A lone tyrosine was the only aromatic residue at this site on FeoA, a ferrous iron uptake protein from Eubacteriales. It lay on a strand near a methionine-bearing helix and loops that carried lysines.

Target sequence: MKTLKDVKPGQSAVVDKVLVTGTAKGRLMAMGVLKGATIGVVKVAPLGDPIEVQIKGYNLSFRKSEAEQIMVL

Starting antibody Fv: VH: EVQLVQSGAEVKKPGSSVKVSCKASGGSSINNRDSWVRQAPGQGLEWMGAIFPTYGVPNYAQKFQGRVTITADESTSTAYMELSSLRSEDTAVYYCARSVNNPVALDYWGQGTLVTVSS VL: NFMLTQPHSVSESPGKTVTISCTRSSGSITTSYVQWYQQRPGSAPTTVIYESNKRPSGVPDRFSGSIDSSSNSASLTISGLKTEDEADYYCQSFDTESIAAIFGGGTKLTVL

Predicted starting complex, target first:
Amino acid sequence: MKTLKDVKPGQSAVVDKVLVTGTAKGRLMAMGVLKGATIGVVKVAPLGDPIEVQIKGYNLSFRKSEAEQIMVL
Amino acid sequence: EVQLVQSGAEVKKPGSSVKVSCKASGGSSINNRDSWVRQAPGQGLEWMGAIFPTYGVPNYAQKFQGRVTITADESTSTAYMELSSLRSEDTAVYYCARSVNNPVALDYWGQGTLVTVSS
Amino acid sequence: NFMLTQPHSVSESPGKTVTISCTRSSGSITTSYVQWYQQRPGSAPTTVIYESNKRPSGVPDRFSGSIDSSSNSASLTISGLKTEDEADYYCQSFDTESIAAIFGGGTKLTVL
């Protein structure tokens, strides 16, 4: 099963499922991290964390642990 | 294609609560988001919060945290906004608005519900 | 939260073009999409621009939206002004830090 962590800079993926729970889930959903949304990985910080993505025309930063909980097709 | 119909105007006393409904018709999607926006007389638009009805996941503006509760009933395609501990400055027209593609964009608007808070 | 600043009022003659600005106070205007809403007196708002430069179905192409990163602003431009365009116009963006929609203060457009 592929997660957002496995997507390389310059590549995109379609969100399948968000496994994050609680207030973090609500935050991600409000920013457009929803089943069927396209997320593009823009860059990964030198230490592999955070991961910068673009979704719905704006940028988000993910911790590696958050990206591991976002399943992609 | 989407229509939002809100409940009727209400007159409330200070300290009470109000619950406004917003029934949606047309356009079905698991990713719809319903926002609540109010407008005091002569004033601009103020976002209060929103919910993803299918997921039951709300977000609230900090100003209203603790006084507002936003819920949804998928079986009736209806969202609700309840505002408690009403004050005279809560007198406003309350709008619901639906986002269908991008949760940050309010694509369709209800007709508004006037809530008057007076002693 | 950031603020979105709009002129309080603008006016222009029928057939002419008006531009309404929306300036972001902190952080870049390009961080999130900008929407524009029209509200005629006594009516609910309606969406005239979403995702910074897109028009909903039924909105005439004389309405356009743009972003200027150098002035940190968004603009709504209405060409071929009609008397029916007389309304209040609000810009709106999204604050990714507070997870909140932010509205501008609104601009009253008078068509003289």
């Amino acid at each position: 099963m592929k997660t957002l962590k496995d997507v390389k800079p310059g590549q995109s993926a379609v969100v399948d499922k968000v496994l994050v729970t609680g207030t973090a889930k609500g935050r991600l959903m409000a920013m457009g991290v929803l089943k069927g949304a396209t997320i593009g990985v823009v860059k990964v910080a030198p230490l592999g964390d955070p991961i910068e993505v673009q979704i719905k025309g704006y940028n988000l930063s993910f911790r590696k642990s958050e990206a591991e909980q976002i399943m992609v097709l | 294609e989407v229509q939002l119909v809100q409940s009727g105007a209400e007159v409330k006393k200070p300290g009470s609560s109000v619950k406004v409904s917003c029934k949606a018709s047309g356009g079905s999607s698991i990713n719809n988001r319903d926002s609540w926006v109010r407008q005091a007389p002569g004033q601009g638009l103020e976002w209060m919060g929103a919910i993803f009805p299918t997921y039951g996941v709300p977000n609230y503006a900090q100003k209203f945290q603790g006084r507002v509760t936003i819920t949804a009933d998928e079986s009736t395609s209806t969202a609700y906004m309840e505002l408690s501990s009403l004050r005279s400055e809560d007198t406003a027209v309350y709008y619901c608005a639906r986002s269908v593609n991008n949760p940050v964009a309010l694509d369709y608007w209800g007709q508004g519900t006037l809530v008057t808070v007076s002693s | 939260n950031f603020m979105l600043t709009q002129p309080h009022s603008v006016s222009e003659s029928p057939g002419k073009t008006v531009t309404i600005s929306c300036t972001r106070s902190s952080g870049s205007i390009t961080t999130s999409y900008v929407q524009w809403y029209q509200q005629r007196p006594g009516s609910a708002p309606t969406t005239v621009i979403y995702e910074s430069n897109k028009r909903p179905s039924g909105v005439p192409d004389r309405f356009s939206g743009s972003i200027d990163s150098s002035s940190n602003s968004a603009s709504l431009t209405i060409s071929g002004l009609k008397t029916e365009d007389e309304a209040d116009y609000y810009c709106q963006s999204f604050d990714t830090e507070s997870i909140a929609a932010i509205f501008g203060g609104g601009t009253k457009l008078t068509v003289l």

All structures and binding changes here came from a computational model's assessment of each interface, and none was measured. Binder residues are marked VH or VL and numbered sequentially along each chain; unmarked residues belong to the target.

At the start, VH F52 lay against M29, A30 and L34, while VH N31 touched L34 and hydrogen-bonded to the K35 backbone. CDR-H3 and VL Y33 met the K56 loop, and CDR-L3 covered R27, A30, M31 and the tyrosine, Y58.

## Design 1: CDR-H2, L1 and L3

The VH F52D plus VL T31R/F94L/T96V variant showed far poorer predicted binding than the starting design. It could not be placed reliably on the target. An aspartate facing the nonpolar M29, A30 and L34 would be costly to bury, which offered one explanation, but VL F94 and T96 had also contacted the helix, so no single substitution could be blamed.

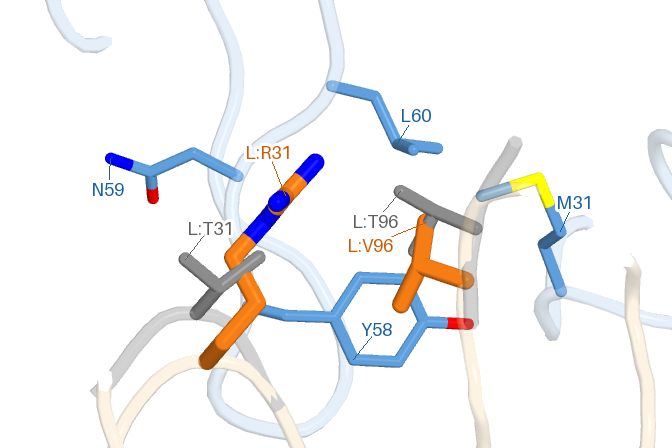
VL T31R/T96V with M31, Y58, N59 and L60, showing old side chains in gray, new ones in orange and target residues in blue. Each close-up shows one of several predicted models, with close polar atoms joined by dashes; only those that persist from model to model count as bonds in the text.

## Design 2: CDR-H3 and L3

For VH P103M with VL F94L, the prediction was a setback. The VH proline had rested on G32 and L34, whereas methionine only grazed A30. The VL leucine kept neither of phenylalanine's contacts with A30 and M31, although VL I99 picked up A30. Both replacements were nonpolar, suggesting that shape mattered as well as hydrophobicity.

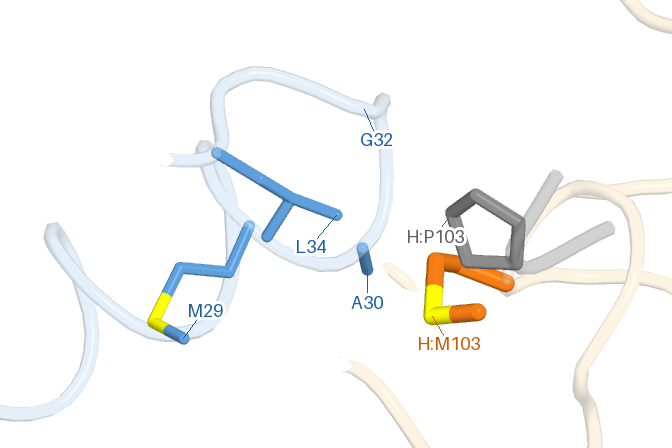
VH P103M with M29, A30, G32 and L34.

## Design 3: CDR-L1 and L3

In our computational screen, VL T31L/E97S was predicted to leave binding about unchanged. Both positions stayed peripheral, VL 31 near Y58 and N59, and VL 97 near R27. Elsewhere, K56 gained a salt bridge to VL E51 and lost a hydrogen bond to the VH N101 backbone, perhaps an even trade. The starting design remained the running best.

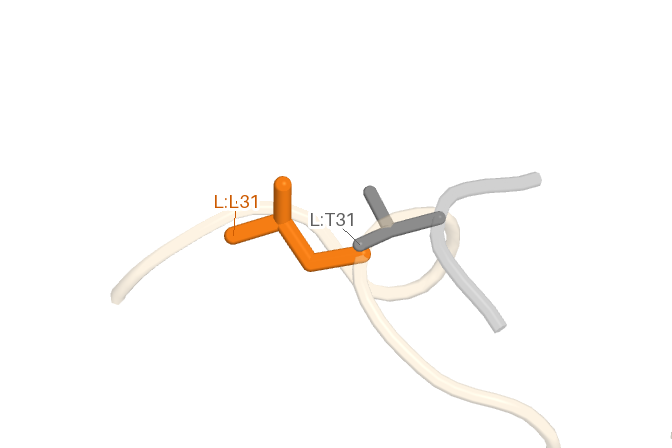
VL T31L, with no target residue near enough to draw.

## Design 4: CDR-H2 and L1

With VH F52I and VL T30A, the binder was predicted to be far looser than the running best, and its placement was uncertain. VL T30 had only skimmed G57, so suspicion fell mainly on VH 52, where a branched isoleucine might not replace a flat ring spread across M29, A30 and L34.

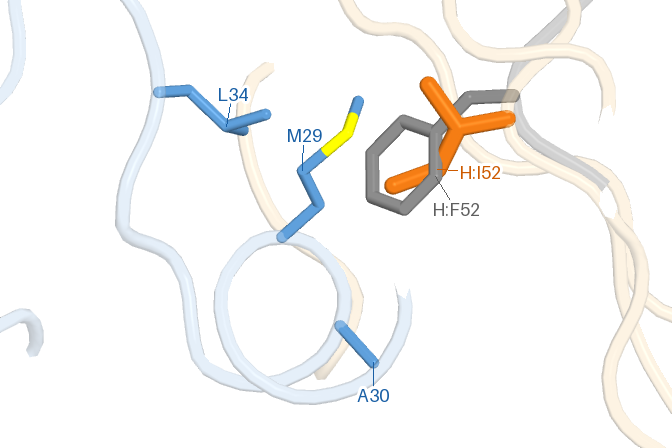
VH F52I laid onto the earlier design's pose, with M29, A30 and L34.

## Design 5: CDR-H1 and L1

Predicted binding improved after VH I30E and VL S32N, and both were carried forward. Old and new residues alike only brushed the target, VH 30 at K35 and VL 32 at Y58, so their own contacts did not explain the gain. Elsewhere, VH Y55 reached K25, VH V57 met G26, and VL Y33 hydrogen-bonded to the G57 backbone, possibly because the Fv sat a little differently.

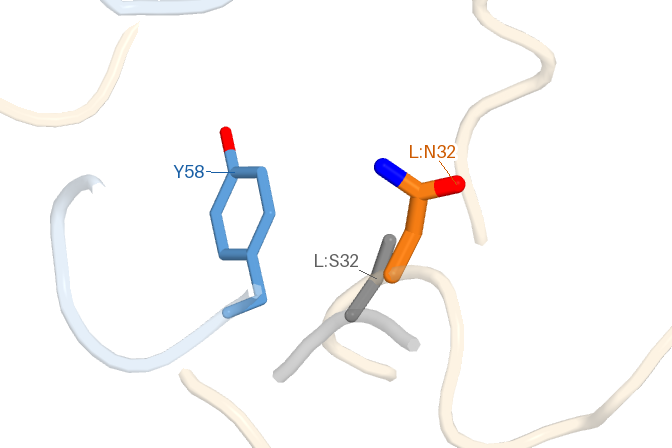
VL S32N with Y58.

## Design 6: CDR-H1 and H2

The VH N31D/V57Q variant showed far poorer computed binding than the running best, with no dependable bound structure. VH N31 had hydrogen-bonded to the K35 backbone, and aspartate, though similar in shape, lacks the amide's ability to donate such a bond. The longer, polar glutamine might also have fitted badly where VH V57 had lain against G26.

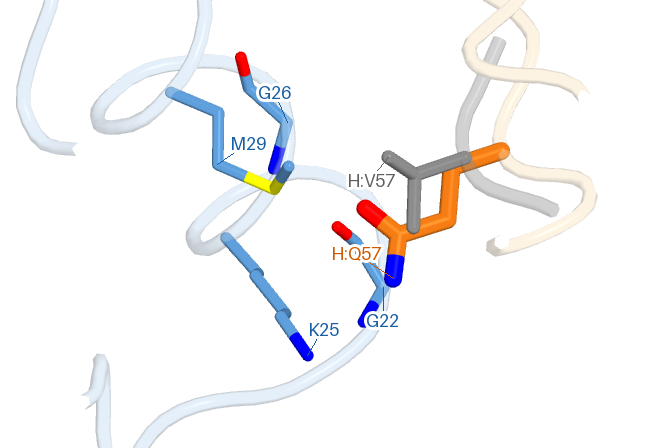
VH V57Q with G22, K25, G26 and M29.

## Design 7: CDR-H3 and L3

For VH V104H with VL T96Q, the prediction was an improvement. The VH valine had scarcely reached A30, but histidine hydrogen-bonded to that residue's backbone and lay against M31 and Y58. The VL glutamine exchanged threonine's M31 contact for one with L60 and hydrogen-bonded to the backbone of N59 and S61. Greater reach plausibly helped at either position, and both substitutions were kept.

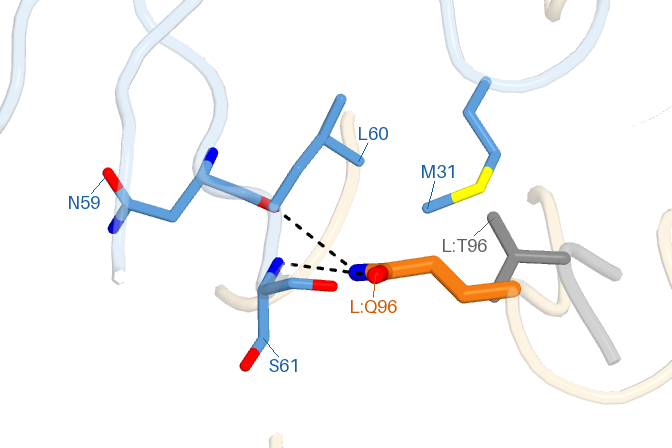
VL T96Q with M31, N59, L60 and S61.

## Design 8: CDR-H1 and L3

In our screen, VH N31I with VL E97P was predicted to weaken binding greatly. Isoleucine preserved the L34 contact but lost the hydrogen bond to the K35 backbone. VL 97, previously marginal, gained a backbone hydrogen bond to R27, while VL F94 let go of M31. The result fitted a need for an amide at VH 31, though proline might also have strained CDR-L3.

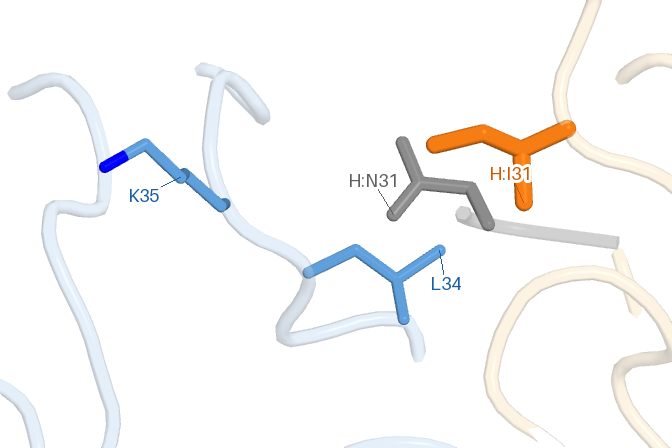
VH N31I with L34 and K35.

## Design 9: CDR-H2 and H3

VH F52Y/H104G left the binder far looser than the running best in the prediction. Tyrosine retained phenylalanine's contacts and added a hydrogen bond to the M29 backbone. Glycine bonded to Y58 through its own backbone, but surrendered histidine's bond to A30 and its packing against M31 and Y58. The missing histidine seemed the likelier cause, although the tyrosine was never tested alone.

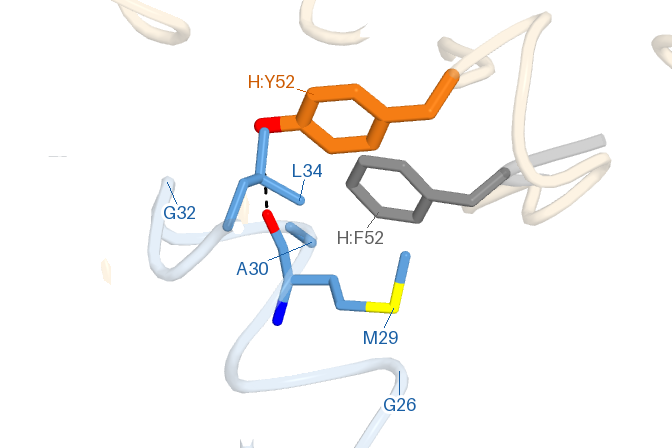
VH F52Y with G26, M29, A30, G32 and L34.

## Design 10: CDR-H2 and H3 again

Modelled binding deteriorated sharply after VH F52I/N102E, and no trustworthy arrangement of the complex emerged. Isoleucine again removed the ring from M29, A30 and L34, while glutamate put a charge where VH N102 had touched Y58. The similar result in design 4, with a different partner substitution, strengthened the case against VH F52I.

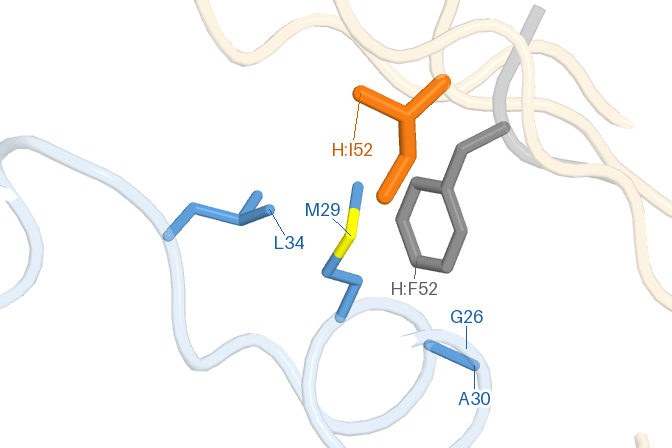
VH F52I with G26, M29, A30 and L34.

## Design 11: CDR-H3 and L1

The VH A105V plus VL Y33F variant showed better predicted binding and became the running best. Phenylalanine stayed against K56, G57 and Y58 without tyrosine's hydrogen bonds to the K56 and G57 backbone, suggesting that the hydroxyl was dispensable. VH 105 made no lasting target contact before or after, but might have influenced its loop, where VH N101 gained a hydrogen bond to K56. VH Y55 also recovered a K25 contact lost in design 7.

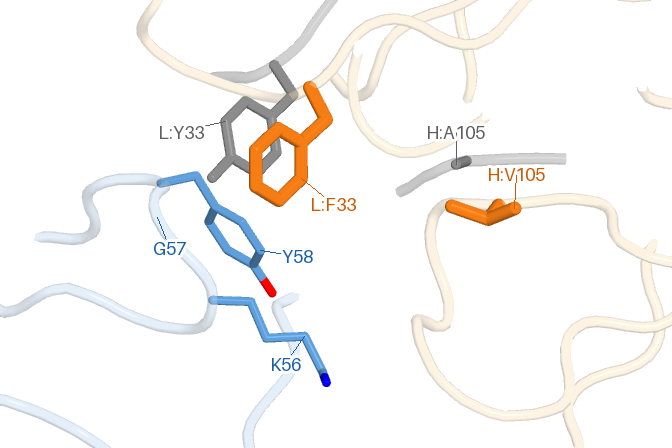
VL Y33F and VH A105V with K56, G57 and Y58.

## Design 12: CDR-H1, H3, L1 and L3

For VH R33M/N101D with VL T31S/Q96I, the computed result was an improvement. VH D101 turned a hydrogen bond with the positively charged K56 into a salt bridge. VL I96 spanned the hydrophobic M31, Y58 and L60, where glutamine had by then held only L60. VH N59 also gained a hydrogen bond to the G26 backbone.

These gains apparently outweighed the losses: VH 33 left A30, VL 31 lost its backbone bond to N59, and VH H104 and VL F94 released M31. All four substitutions were carried forward, their separate effects unknown.

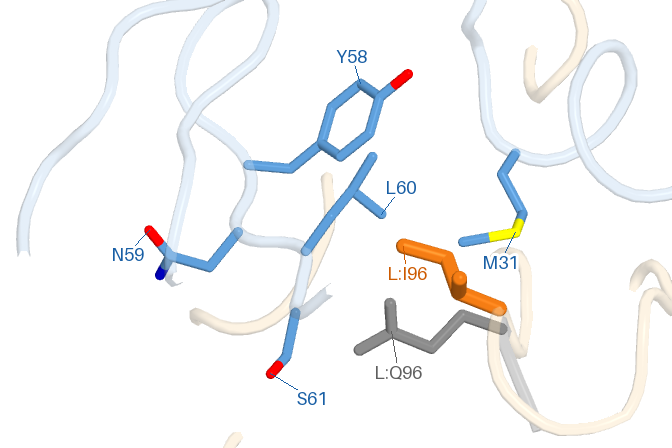
VL Q96I with M31, Y58, N59, L60 and S61.

## Design 13: CDR-H2, L2 and L3

In our screen, VH N59D with VL E51H/F94V/I99L was predicted to weaken binding. The VH aspartate lost asparagine's hold on G26, perhaps for want of a hydrogen-bond donor. VL 51 and VL 94 gave up faint contacts with K56 and A30, respectively. VL L99 added M31 to its R27 and A30 contacts, but VL I96 lost it, so that contact merely changed hands.

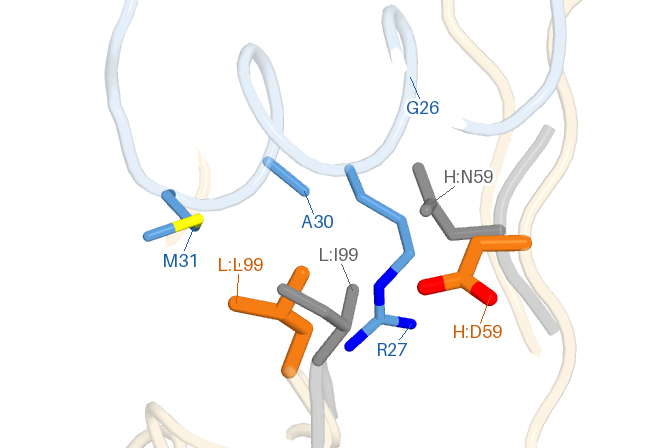
VL I99L and VH N59D with G26, R27, A30 and M31.

## Design 14: CDR-L1 and L3

With VL F33L/F94P, the binder was expected to be looser than the running best. Leucine kept Y58 but lost K56, whose long carbon chain may rest better against a ring. Proline lost a slight touch on A30, and VL N32 and VL I96 both parted from Y58. Either substitution could have disturbed the packing around that tyrosine.

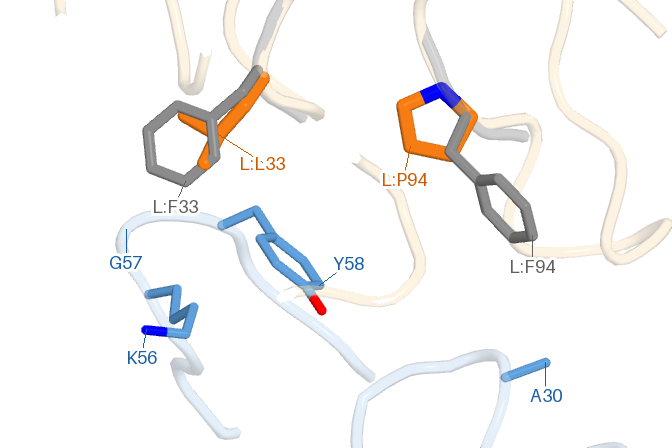
VL F33L/F94P with A30, K56, G57 and Y58.

## Design 15: CDR-H1, L1 and L3

Predicted binding deteriorated greatly after VH E30Y/N31D with VL N32L/I99V. VH 30 still only grazed K35, and VL 32 still lay against Y58. However, VH D31 lost the K35 backbone bond and most of its L34 contact, and the shorter VL V99 no longer reached A30. VH P103 also left L34, and VL I96 left Y58. Loss of the VH N31 amide was again a plausible contributor.

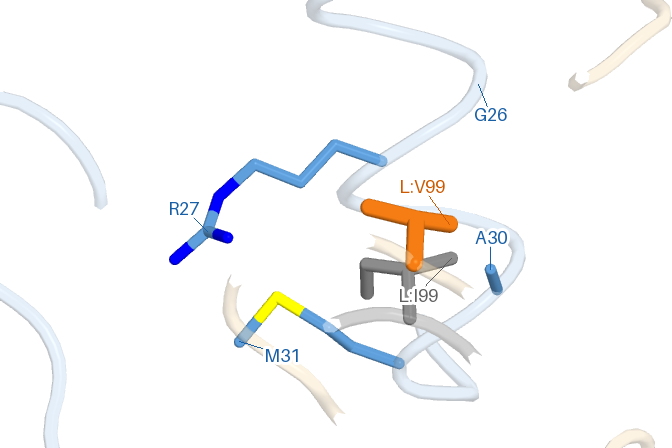
VL I99V with G26, R27, A30 and M31.

## The resulting binder

Design 12 was the overall best, with far better predicted binding than the start. It carried VH I30E/R33M/N101D/V104H/A105V and VL T31S/S32N/Y33F/T96I.

Final sequence: VH: EVQLVQSGAEVKKPGSSVKVSCKASGGSSENNMDSWVRQAPGQGLEWMGAIFPTYGVPNYAQKFQGRVTITADESTSTAYMELSSLRSEDTAVYYCARSVDNPHVLDYWGQGTLVTVSS VL: NFMLTQPHSVSESPGKTVTISCTRSSGSITSNFVQWYQQRPGSAPTTVIYESNKRPSGVPDRFSGSIDSSSNSASLTISGLKTEDEADYYCQSFDIESIAAIFGGGTKLTVL

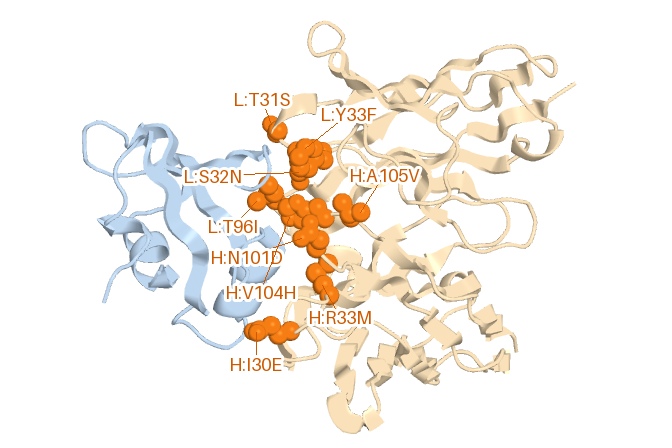
The whole final complex, with the target in pale blue, the binder in pale orange and side chains that differ from the start as orange spheres.

Because substitutions always came in groups, the preferences at each position remained inferences. On the helix and its adjoining loop, the predictions favored phenylalanine at VH 52 over M29, A30 and L34, and isoleucine at VL 99 against R27 and A30. They also favored side chains able to hydrogen-bond to the target's backbone: VH N31 at K35, VH N59 at G26 and VH H104 at A30. Around Y58, they favored an aromatic ring at VL 33, an isoleucine at VL 96 that also reached M31 and L60, and an aspartate at VH 101 to pair with K56.

They disfavored designs that replaced VH N31, F52, P103 or H104, put aspartate at VH 59, or removed the ring at VL 33. Every design that replaced VL F94 also fared worse, even once its target contact had become slight. Overall, the predictions favored close-fitting nonpolar cover for the target's methionines, leucines and tyrosine, edged with hydrogen bonds to its backbone and a negative charge beside K56.